How does a small helical protein hold on to a surface where greasy side chains lie among charged ones? It has to cover the nonpolar patch while accommodating acids and bases around it. That is the problem posed by a BetI-type transcriptional repressor C-terminal domain-containing protein from a Candidatus Rokubacteria bacterium. All structures and outcomes here are computed rather than measured, and real binding may differ.

The target: MARARRRRRKTKRAAGRRRRAVVPPPPRAETLLLTLAKELAGVPLDGALRKLAAAFAPGAELPREVFGAWIKSRSDKTASLALGWAREQLRLSLEETIVHGPRETRRALALGPDTLAWLLLAACEAIAYEPPSAVADRVRAVLELSGHASAGG

The starting 90-residue minibinder: RRRRRILRLLRKRRAAYRLAVYAIRKLREFDSDDDDDDEEKRRSRAFLQRRLRHMVRSLVREFRRENDDEDDVDEDELEEEFIEILEALA

Here is the predicted structure of the unmutated complex.
């Protein structure tokens, strides 16, 4: 299997579609997650977590769309990849914030920034399942997990 | 020279770099599977290739903005160079 170069076959299979096919818009959940990931850029961790938690509030559009995408992903590999891609970009945005932020954020759990980012994202996503009356307490818990509870966030 | 500048940009844009590596690794998983006739597999590969291409194009545009003396390099050629470097790092 030693190929000196991976050449694509020189085929004219694209010749029948002169007009470029319209790329379908990305799923709504992907769009919302990627937009959120961009909004987290450059935001300190406590502010980023508040934005993330607000985005996943019960009754919000984001958790509704993400849950629908997750259901579809159980039987659609492309939908699974789209959701995974968007969630991974969100996790990496959080990881970036952790890496470039104060070191006290990481010492509370002895976790690497990749694991902490995953945990914080998962905790924020879980807020969508809470009764509205519990949301404030859950936001406080997420901030405590990140090391921000005593600062009042 | 150019390779060093590209690596510097990838360090600056760590999230994009890591997403590109994620896509390349997933594409390698598809290539290791001997199921070439699976339409869902082909769509999934095309999806990841499209995402990788979009991200690389964004990096190339930023590279050209930050390195005005590189304007004579074809954009497609730069994209290929970025992919080659990313594949080596993945």
């Amino acid at each position: 299997m030693a190929r000196a170069r991976r050449r694509r076959r020189k085929t004219k299979r694209a010749a029948g579609r002169r007009r470029r096919a319209v790329v379908p818009p990305p799923p709504r959940a992907e769009t919302l997650l990627l937009t959120l990931a961009k909004e987290l850029a450059g935001v300190p961790l406590d502010g980023a977590l508040r934005k993330l938690a607000a985005a996943f509030a019960p009754g919000a559009e984001l958790p509704r769309e993400v849950f629908g995408a997750w259901i579809k992903s159980r039987s659609d590999k492309t939908a699974s990849l789209a959701l995974g891609w968007a969630r991974e970009q969100l996790r990496l945005s959080l990881e970036e914030t952790i890496v470039h932020g104060p070191r006290e954020t990481r010492r509370a759990l002895a976790l690497g920034p990749d694991t902490l980012a995953w945990l914080l994202l998962a905790a924020c996503e879980a807020i969508a399942y809470e009764p509205p009356s519990a949301v404030a307490d859950r936001v406080r818990a997420v901030l405590e997990l990140s090391g921000h509870a005593s600062a009042g966030g | 020279r150019r390779r060093r500048r590209i690596l510097r940009l990838l360090r600056k844009r760590r999230a994009a770099y890591r997403l590109a590596v994620y896509a390349i690794r997933k594409l390698r998983e598809f290539d290791s599977d001997d199921d070439d006739d699976d339409e869902e597999k082909r769509r999934s590969r095309a999806f990841l290739q499209r995402r990788l291409r979009h991200m690389v194009r964004s990096l190339v545009r930023e590279f050209r903005r930050e390195n005005d003396d590189e304007d004579d390099v074809d954009e497609d050629e730069l994209e290929e160079e970025f992919i080659e470097i990313l594949e080596a790092l993945a």

In the starting model, binder helices 2 and 3 surround the target's Leu81, Trp85 and Leu92. Each variant is compared with the reference, the best design up to that point.

## Positions 14, 30, 48 and 51

Suppose someone swaps in R14K, F30K, L48F and R51Y. Would that be an upgrade? No, a large predicted downgrade, with no reliable placement on the target. In the reference, binder Phe30 and Leu48 cover target Leu81, while binder Arg51 pairs with target Glu30 and rests on Trp85. Binder Arg14 only grazes the surface. Disturbing that cluster may be costly, but no single replacement can be blamed.

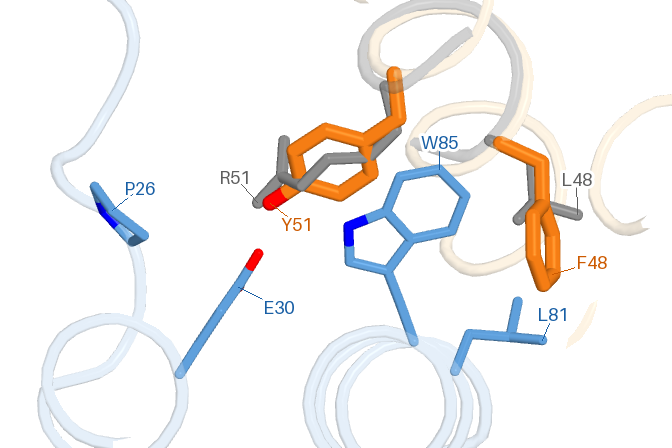
R51Y and L48F are overlaid near target Glu30, Leu81 and Trp85, with old side chains gray, new ones orange and target residues blue. Each close-up shows one of several predicted models, with close polar atoms joined by dashes; some don't hold up in repeat predictions, and the text doesn't count them.

## Position 15

If we introduce A15K, should we expect the binder to improve? Yes, improvement is expected. Binder Ala15 hardly reaches target Leu92 and Glu96, whereas lysine lies against both and hydrogen-bonds to Ser93. Its long carbon chain and charged tip plausibly suit this mixed patch. Elsewhere, binder Ser44 gains a hydrogen bond to the target's Thr78 backbone, and binder Leu19 leaves target Glu88. This variant becomes the reference.

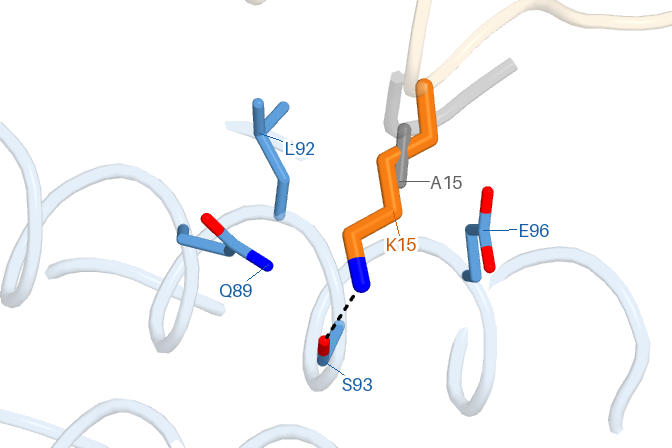
A15K is shown with target Gln89, Leu92, Ser93 and Glu96.

## Positions 47, 48, 51 and 55

Are F47Y, L48F, R51L and M55L together beneficial, detrimental or neutral? Strongly detrimental, by prediction, and the complex is left uncertain. The original four side chains cover target Leu81, Ala82 and Trp85. Leucine cannot keep binder Arg51's salt bridge to target Glu30, and the bulkier rings may crowd the patch.

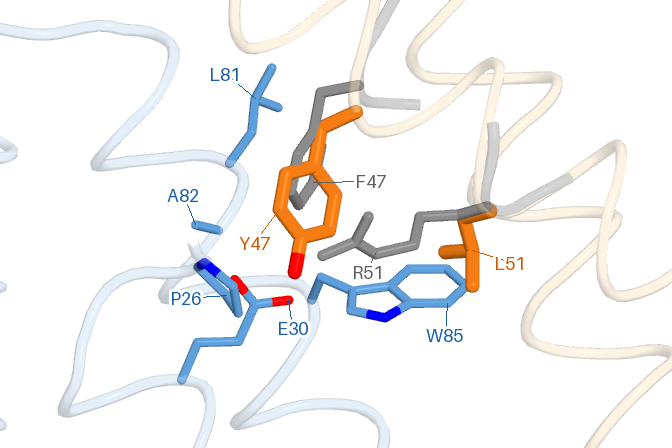
F47Y and R51L are overlaid beside target Glu30, Leu81, Ala82 and Trp85.

## Positions 19 and 55

How should L19I with M55F bind relative to the reference? Probably far worse, as the model finds no convincing arrangement. Binder Leu19 nestles against target Trp85, Gln89 and Leu92, and binder Met55 also meets Trp85. Both replacements stay hydrophobic, so shape is the likelier trouble: isoleucine branches nearer the backbone, and phenylalanine is stiffer than methionine.

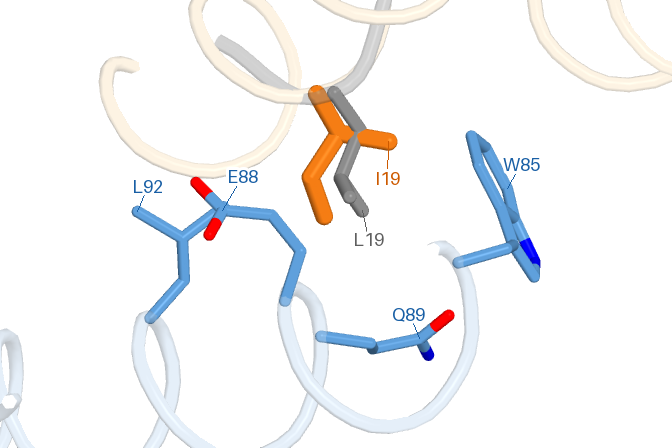
L19I is overlaid among target Trp85, Glu88, Gln89 and Leu92.

## Positions 18 and 47

Do R18E and F47L do anything to binding at all? Yes, they are predicted to weaken it greatly, leaving no dependable binding mode. Binder Arg18 forms a salt bridge with target Glu95, which a glutamate would repel, although it might suit nearby Arg91. Leucine also offers target Leu81 and Ala82 less surface than binder Phe47 does. Either change could be responsible.

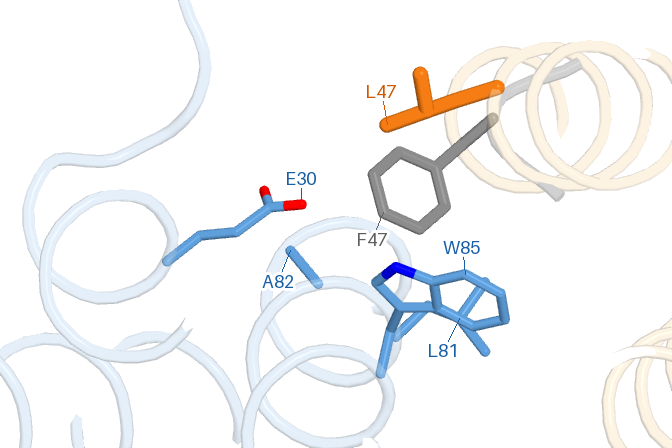
F47L is overlaid next to target Leu81, Ala82 and Trp85.

## Positions 18, 30, 40 and 47

True or false: R18N, F30Y, E40L and F47I would cost the binder some of its binding. True, the predicted loss is large, and the placement is unreliable. Asparagine lacks the charge to pair with target Glu95. The other replacements alter the residues against target Lys77, Leu81 and Ala82, including binder Glu40, which hydrogen-bonds to the Lys77 backbone. Their individual effects cannot be separated.

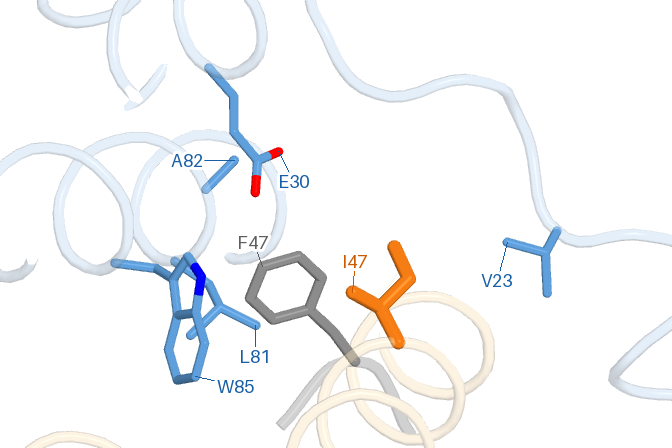
F47I is shown with target Leu81, Ala82 and Trp85.

## Position 44

Would swapping in S44Q be an upgrade? No, it is a predicted downgrade. Binder Ser44 hydrogen-bonds to target Thr78, including its backbone. Glutamine gives up those bonds and leans on target Lys77 and Leu81 instead. It is polar too, but probably too long for the geometry serine satisfies.

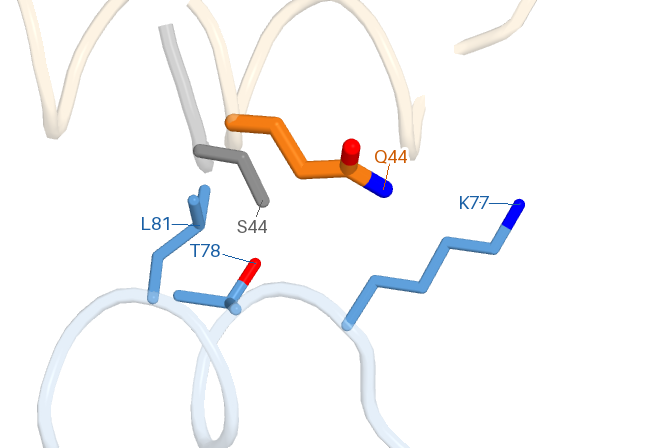
S44Q is shown beside target Lys77, Thr78 and Leu81.

## Positions 14, 15, 18 and 51

Should we expect R14I, K15E, R18Y and R51Y to improve the binder? No, expect a decline, with the binder docked differently. Binder positions 15 and 18 lose their hold on target Leu92, Ser93, Glu95 and Glu96, and position 14 still has no steady partner. Binder Tyr51 meets target Leu81 and Trp85 but forfeits the Glu30 salt bridge. Removing four positive charges probably suits these glutamates poorly.

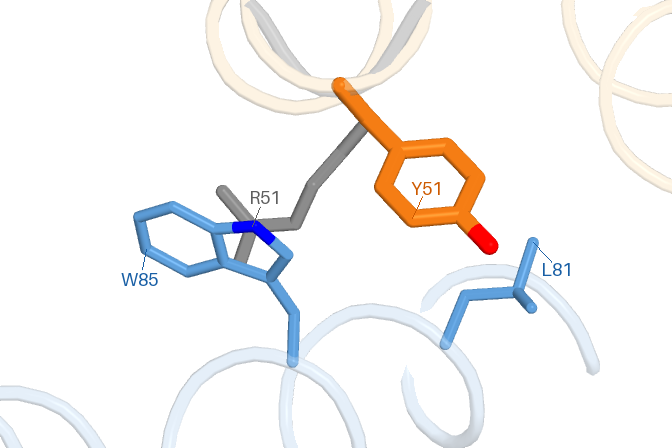
R51Y appears in an overlay with target Leu81 and Trp85.

## Positions 19 and 40

Which label fits L19W with E40R: beneficial, detrimental or neutral? Detrimental, by a wide predicted margin, with no trustworthy complex. Tryptophan may be too large for binder Leu19's place by target Trp85 and Leu92. Arginine would relieve the repulsion between binder Glu40 and target Asp76, but it brings a positive charge beside Lys77 and cannot accept a backbone hydrogen bond through its side chain.

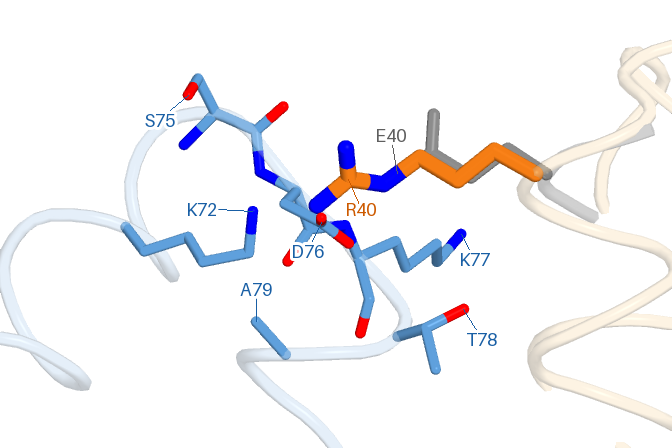
E40R is overlaid near target Asp76, Lys77 and Thr78.

## Positions 18, 49, 77 and 80

What binding outcome is expected from R18K, Q49D, E77D and E80D? Likely a large improvement over the reference. Binder Lys18 keeps arginine's contact with target Leu92 and salt bridge to Glu95, without the close approach to positively charged Arg91. Binder Arg14 now pairs with target Glu96, Leu19 regains target Glu88, and Tyr22 hydrogen-bonds to the target's Gly84 backbone.

Relief of repulsion is a plausible reason, but the three new aspartates may contribute despite having no steady target contact. All four replacements are carried forward.

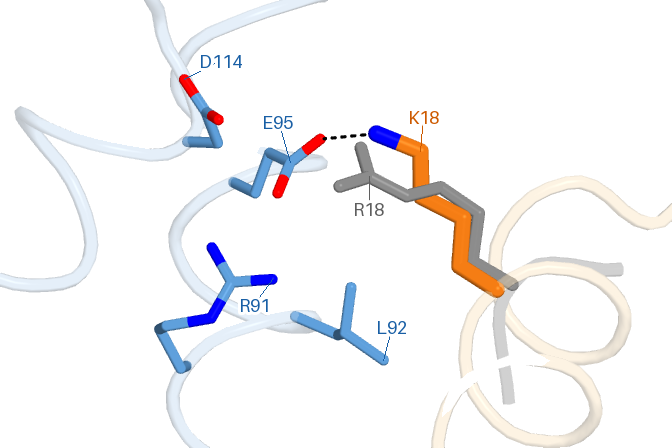
R18K is shown with target Arg91, Leu92 and Glu95.

## Position 84

Does E84D do anything to binding? Not really, it is predicted to be neutral. This position on binder helix 4 has no lasting contact with the target as either acid, and the charge is unchanged. The reference stays as it is.

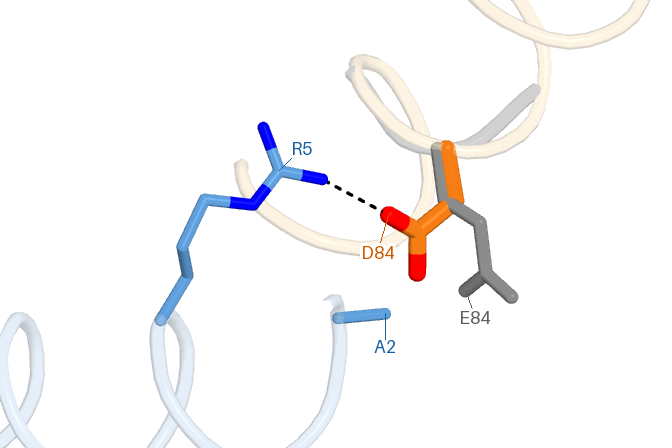
E84D appears in an overlay with target Ala2 and Arg5.

## Positions 40, 44, 51 and 57

True or false: E40D, S44I, R51M and R57Y would cost binding. True, a large loss is predicted, and the model cannot settle on a complex. Aspartate shortens binder Glu40's reach toward target Lys77, isoleucine lacks a hydroxyl for target Thr78, and methionine has no charge for target Glu30. Binder Arg57 has no steady partner to lose. Several polar anchors are thus at risk together.

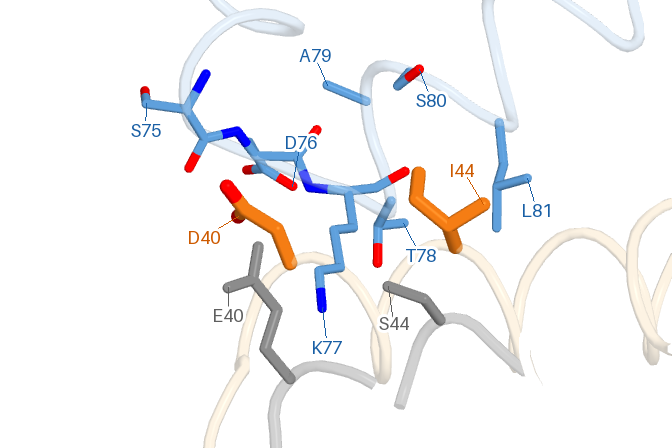
S44I and E40D are overlaid by target Asp76, Lys77, Thr78 and Leu81.

## Positions 20 and 84

Suppose someone swaps in A20G and E84D. Is that an upgrade? Yes, a predicted upgrade. Neither position holds the target before or after, but the binder shifts and its Lys15 gains contact with target Gln89. Since E84D alone appears neutral, A20G is implicated, by itself or in combination. Glycine may let helix 2 settle differently, though the contacts do not establish this. Both replacements join the reference.

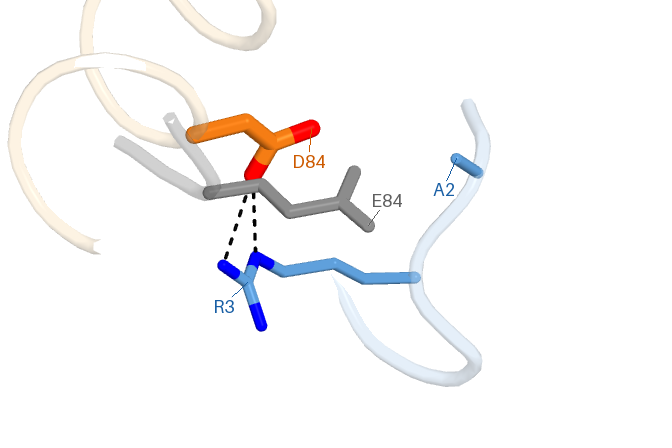
E84D is shown near target Ala2 and Arg3.

## Positions 50 and 56

If we introduce R50Y and V56A, should the binder improve? No, a decline is expected. Neither helix 3 position makes steady contact with the target, yet the binder shifts and its Ser44 stops resting against target Lys77. Direct contacts do not explain this, so an effect on the binder's own structure is possible.

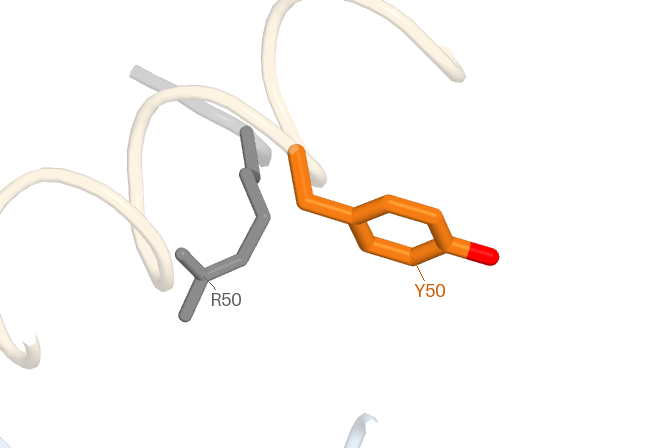
R50Y is shown with no target residue close enough to draw.

## Positions 30 and 76

Is F30D with D76N beneficial, detrimental or neutral? Strongly detrimental in the prediction, and the binder sits differently. Binder Phe30 lies against target Lys77 and Leu81, contacts that aspartate loses, while binder position 76 stays clear of the target. Losing the ring is the likelier cause, since a small acid makes a poor cover for leucine, but it is not tested alone.

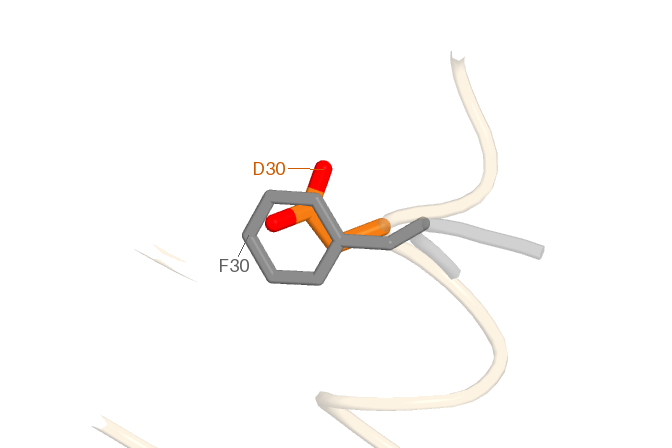
F30D appears in an overlay with no target residue close enough to draw.

## Positions 44 and 48

How should S44Q with L48V compare with the reference? Binding is likely much impaired, in a different orientation. Binder Gln44 abandons target Lys77 and Thr78 and hydrogen-bonds to Thr35. Binder Val48 keeps target Trp85 but loses leucine's contact with Leu81. Both changes could loosen the hold of helix 3.

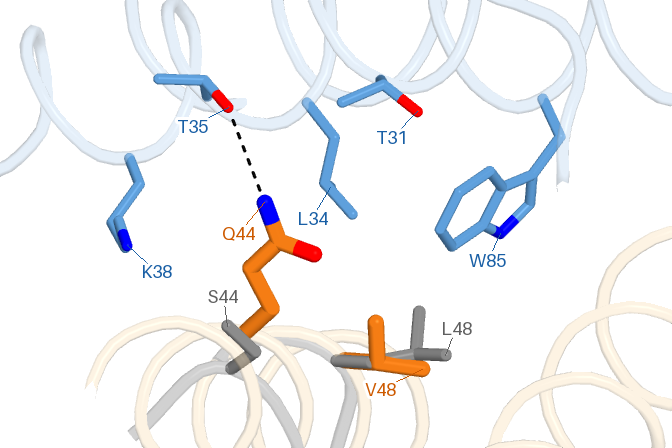
S44Q and L48V appear in an overlay with target Leu34, Thr35, Lys38 and Trp85.

## Position 44 on the current reference

Does S44Q alone do anything to binding here? Yes, it is predicted to weaken it greatly. The hydrogen bonds to target Thr78 disappear, the binder relocates, and glutamine only brushes target Leu34 and Lys38. The penalty exceeds that on the earlier reference and shows that a large predicted loss does not require L48V.

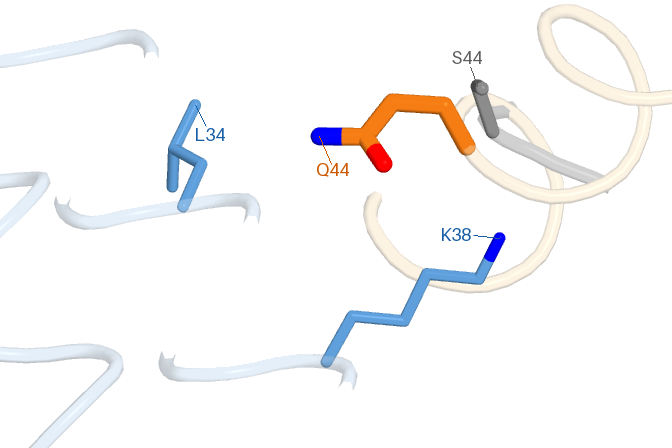
S44Q appears in an overlay with target Leu34 and Lys38.

## What this target wants

The best design overall carries A15K, R18K, A20G, Q49D, E77D, E80D and E84D. It is predicted to bind far better than the start, through a confidently modelled interface.

Its sequence: RRRRRILRLLRKRRKAYKLGVYAIRKLREFDSDDDDDDEEKRRSRAFLDRRLRHMVRSLVREFRRENDDEDDVDEDDLEDEFIDILEALA

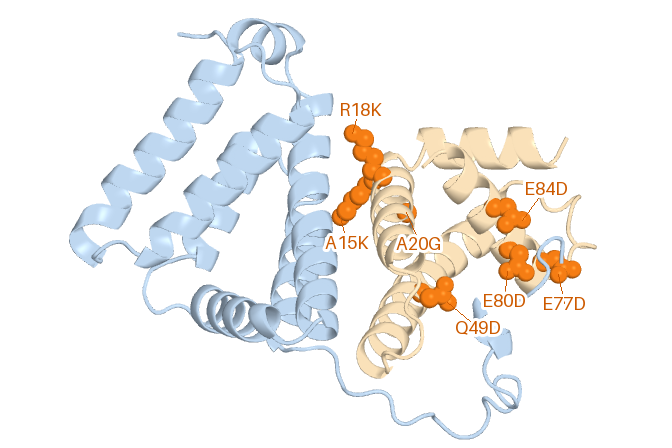
The final complex shows the target in pale blue, the binder in pale orange and side chains that differ from the start as orange spheres.

The predictions favor a closely fitted hydrophobic center, with binder Leu19, Tyr22, Phe30, Phe47 and Leu48 covering the target's stretch from Leu81 to Leu92. At one edge they favor long, positive side chains: binder Arg14 and Lys18 for target Glu95 and Glu96, and Lys15 for Leu92 and Ser93. Elsewhere they favor a small hydroxyl at binder position 44 for target Thr78, with Glu40 retained for the Lys77 backbone and Arg51 for target Glu30 and Trp85.

They disfavor glutamine at binder position 44, stripping positive charge from the side facing the glutamates, and resizing the central hydrophobic residues, although the last two lessons rest on combined replacements. Positions without target contacts also deserve care, since changing them can move the predicted binding either way.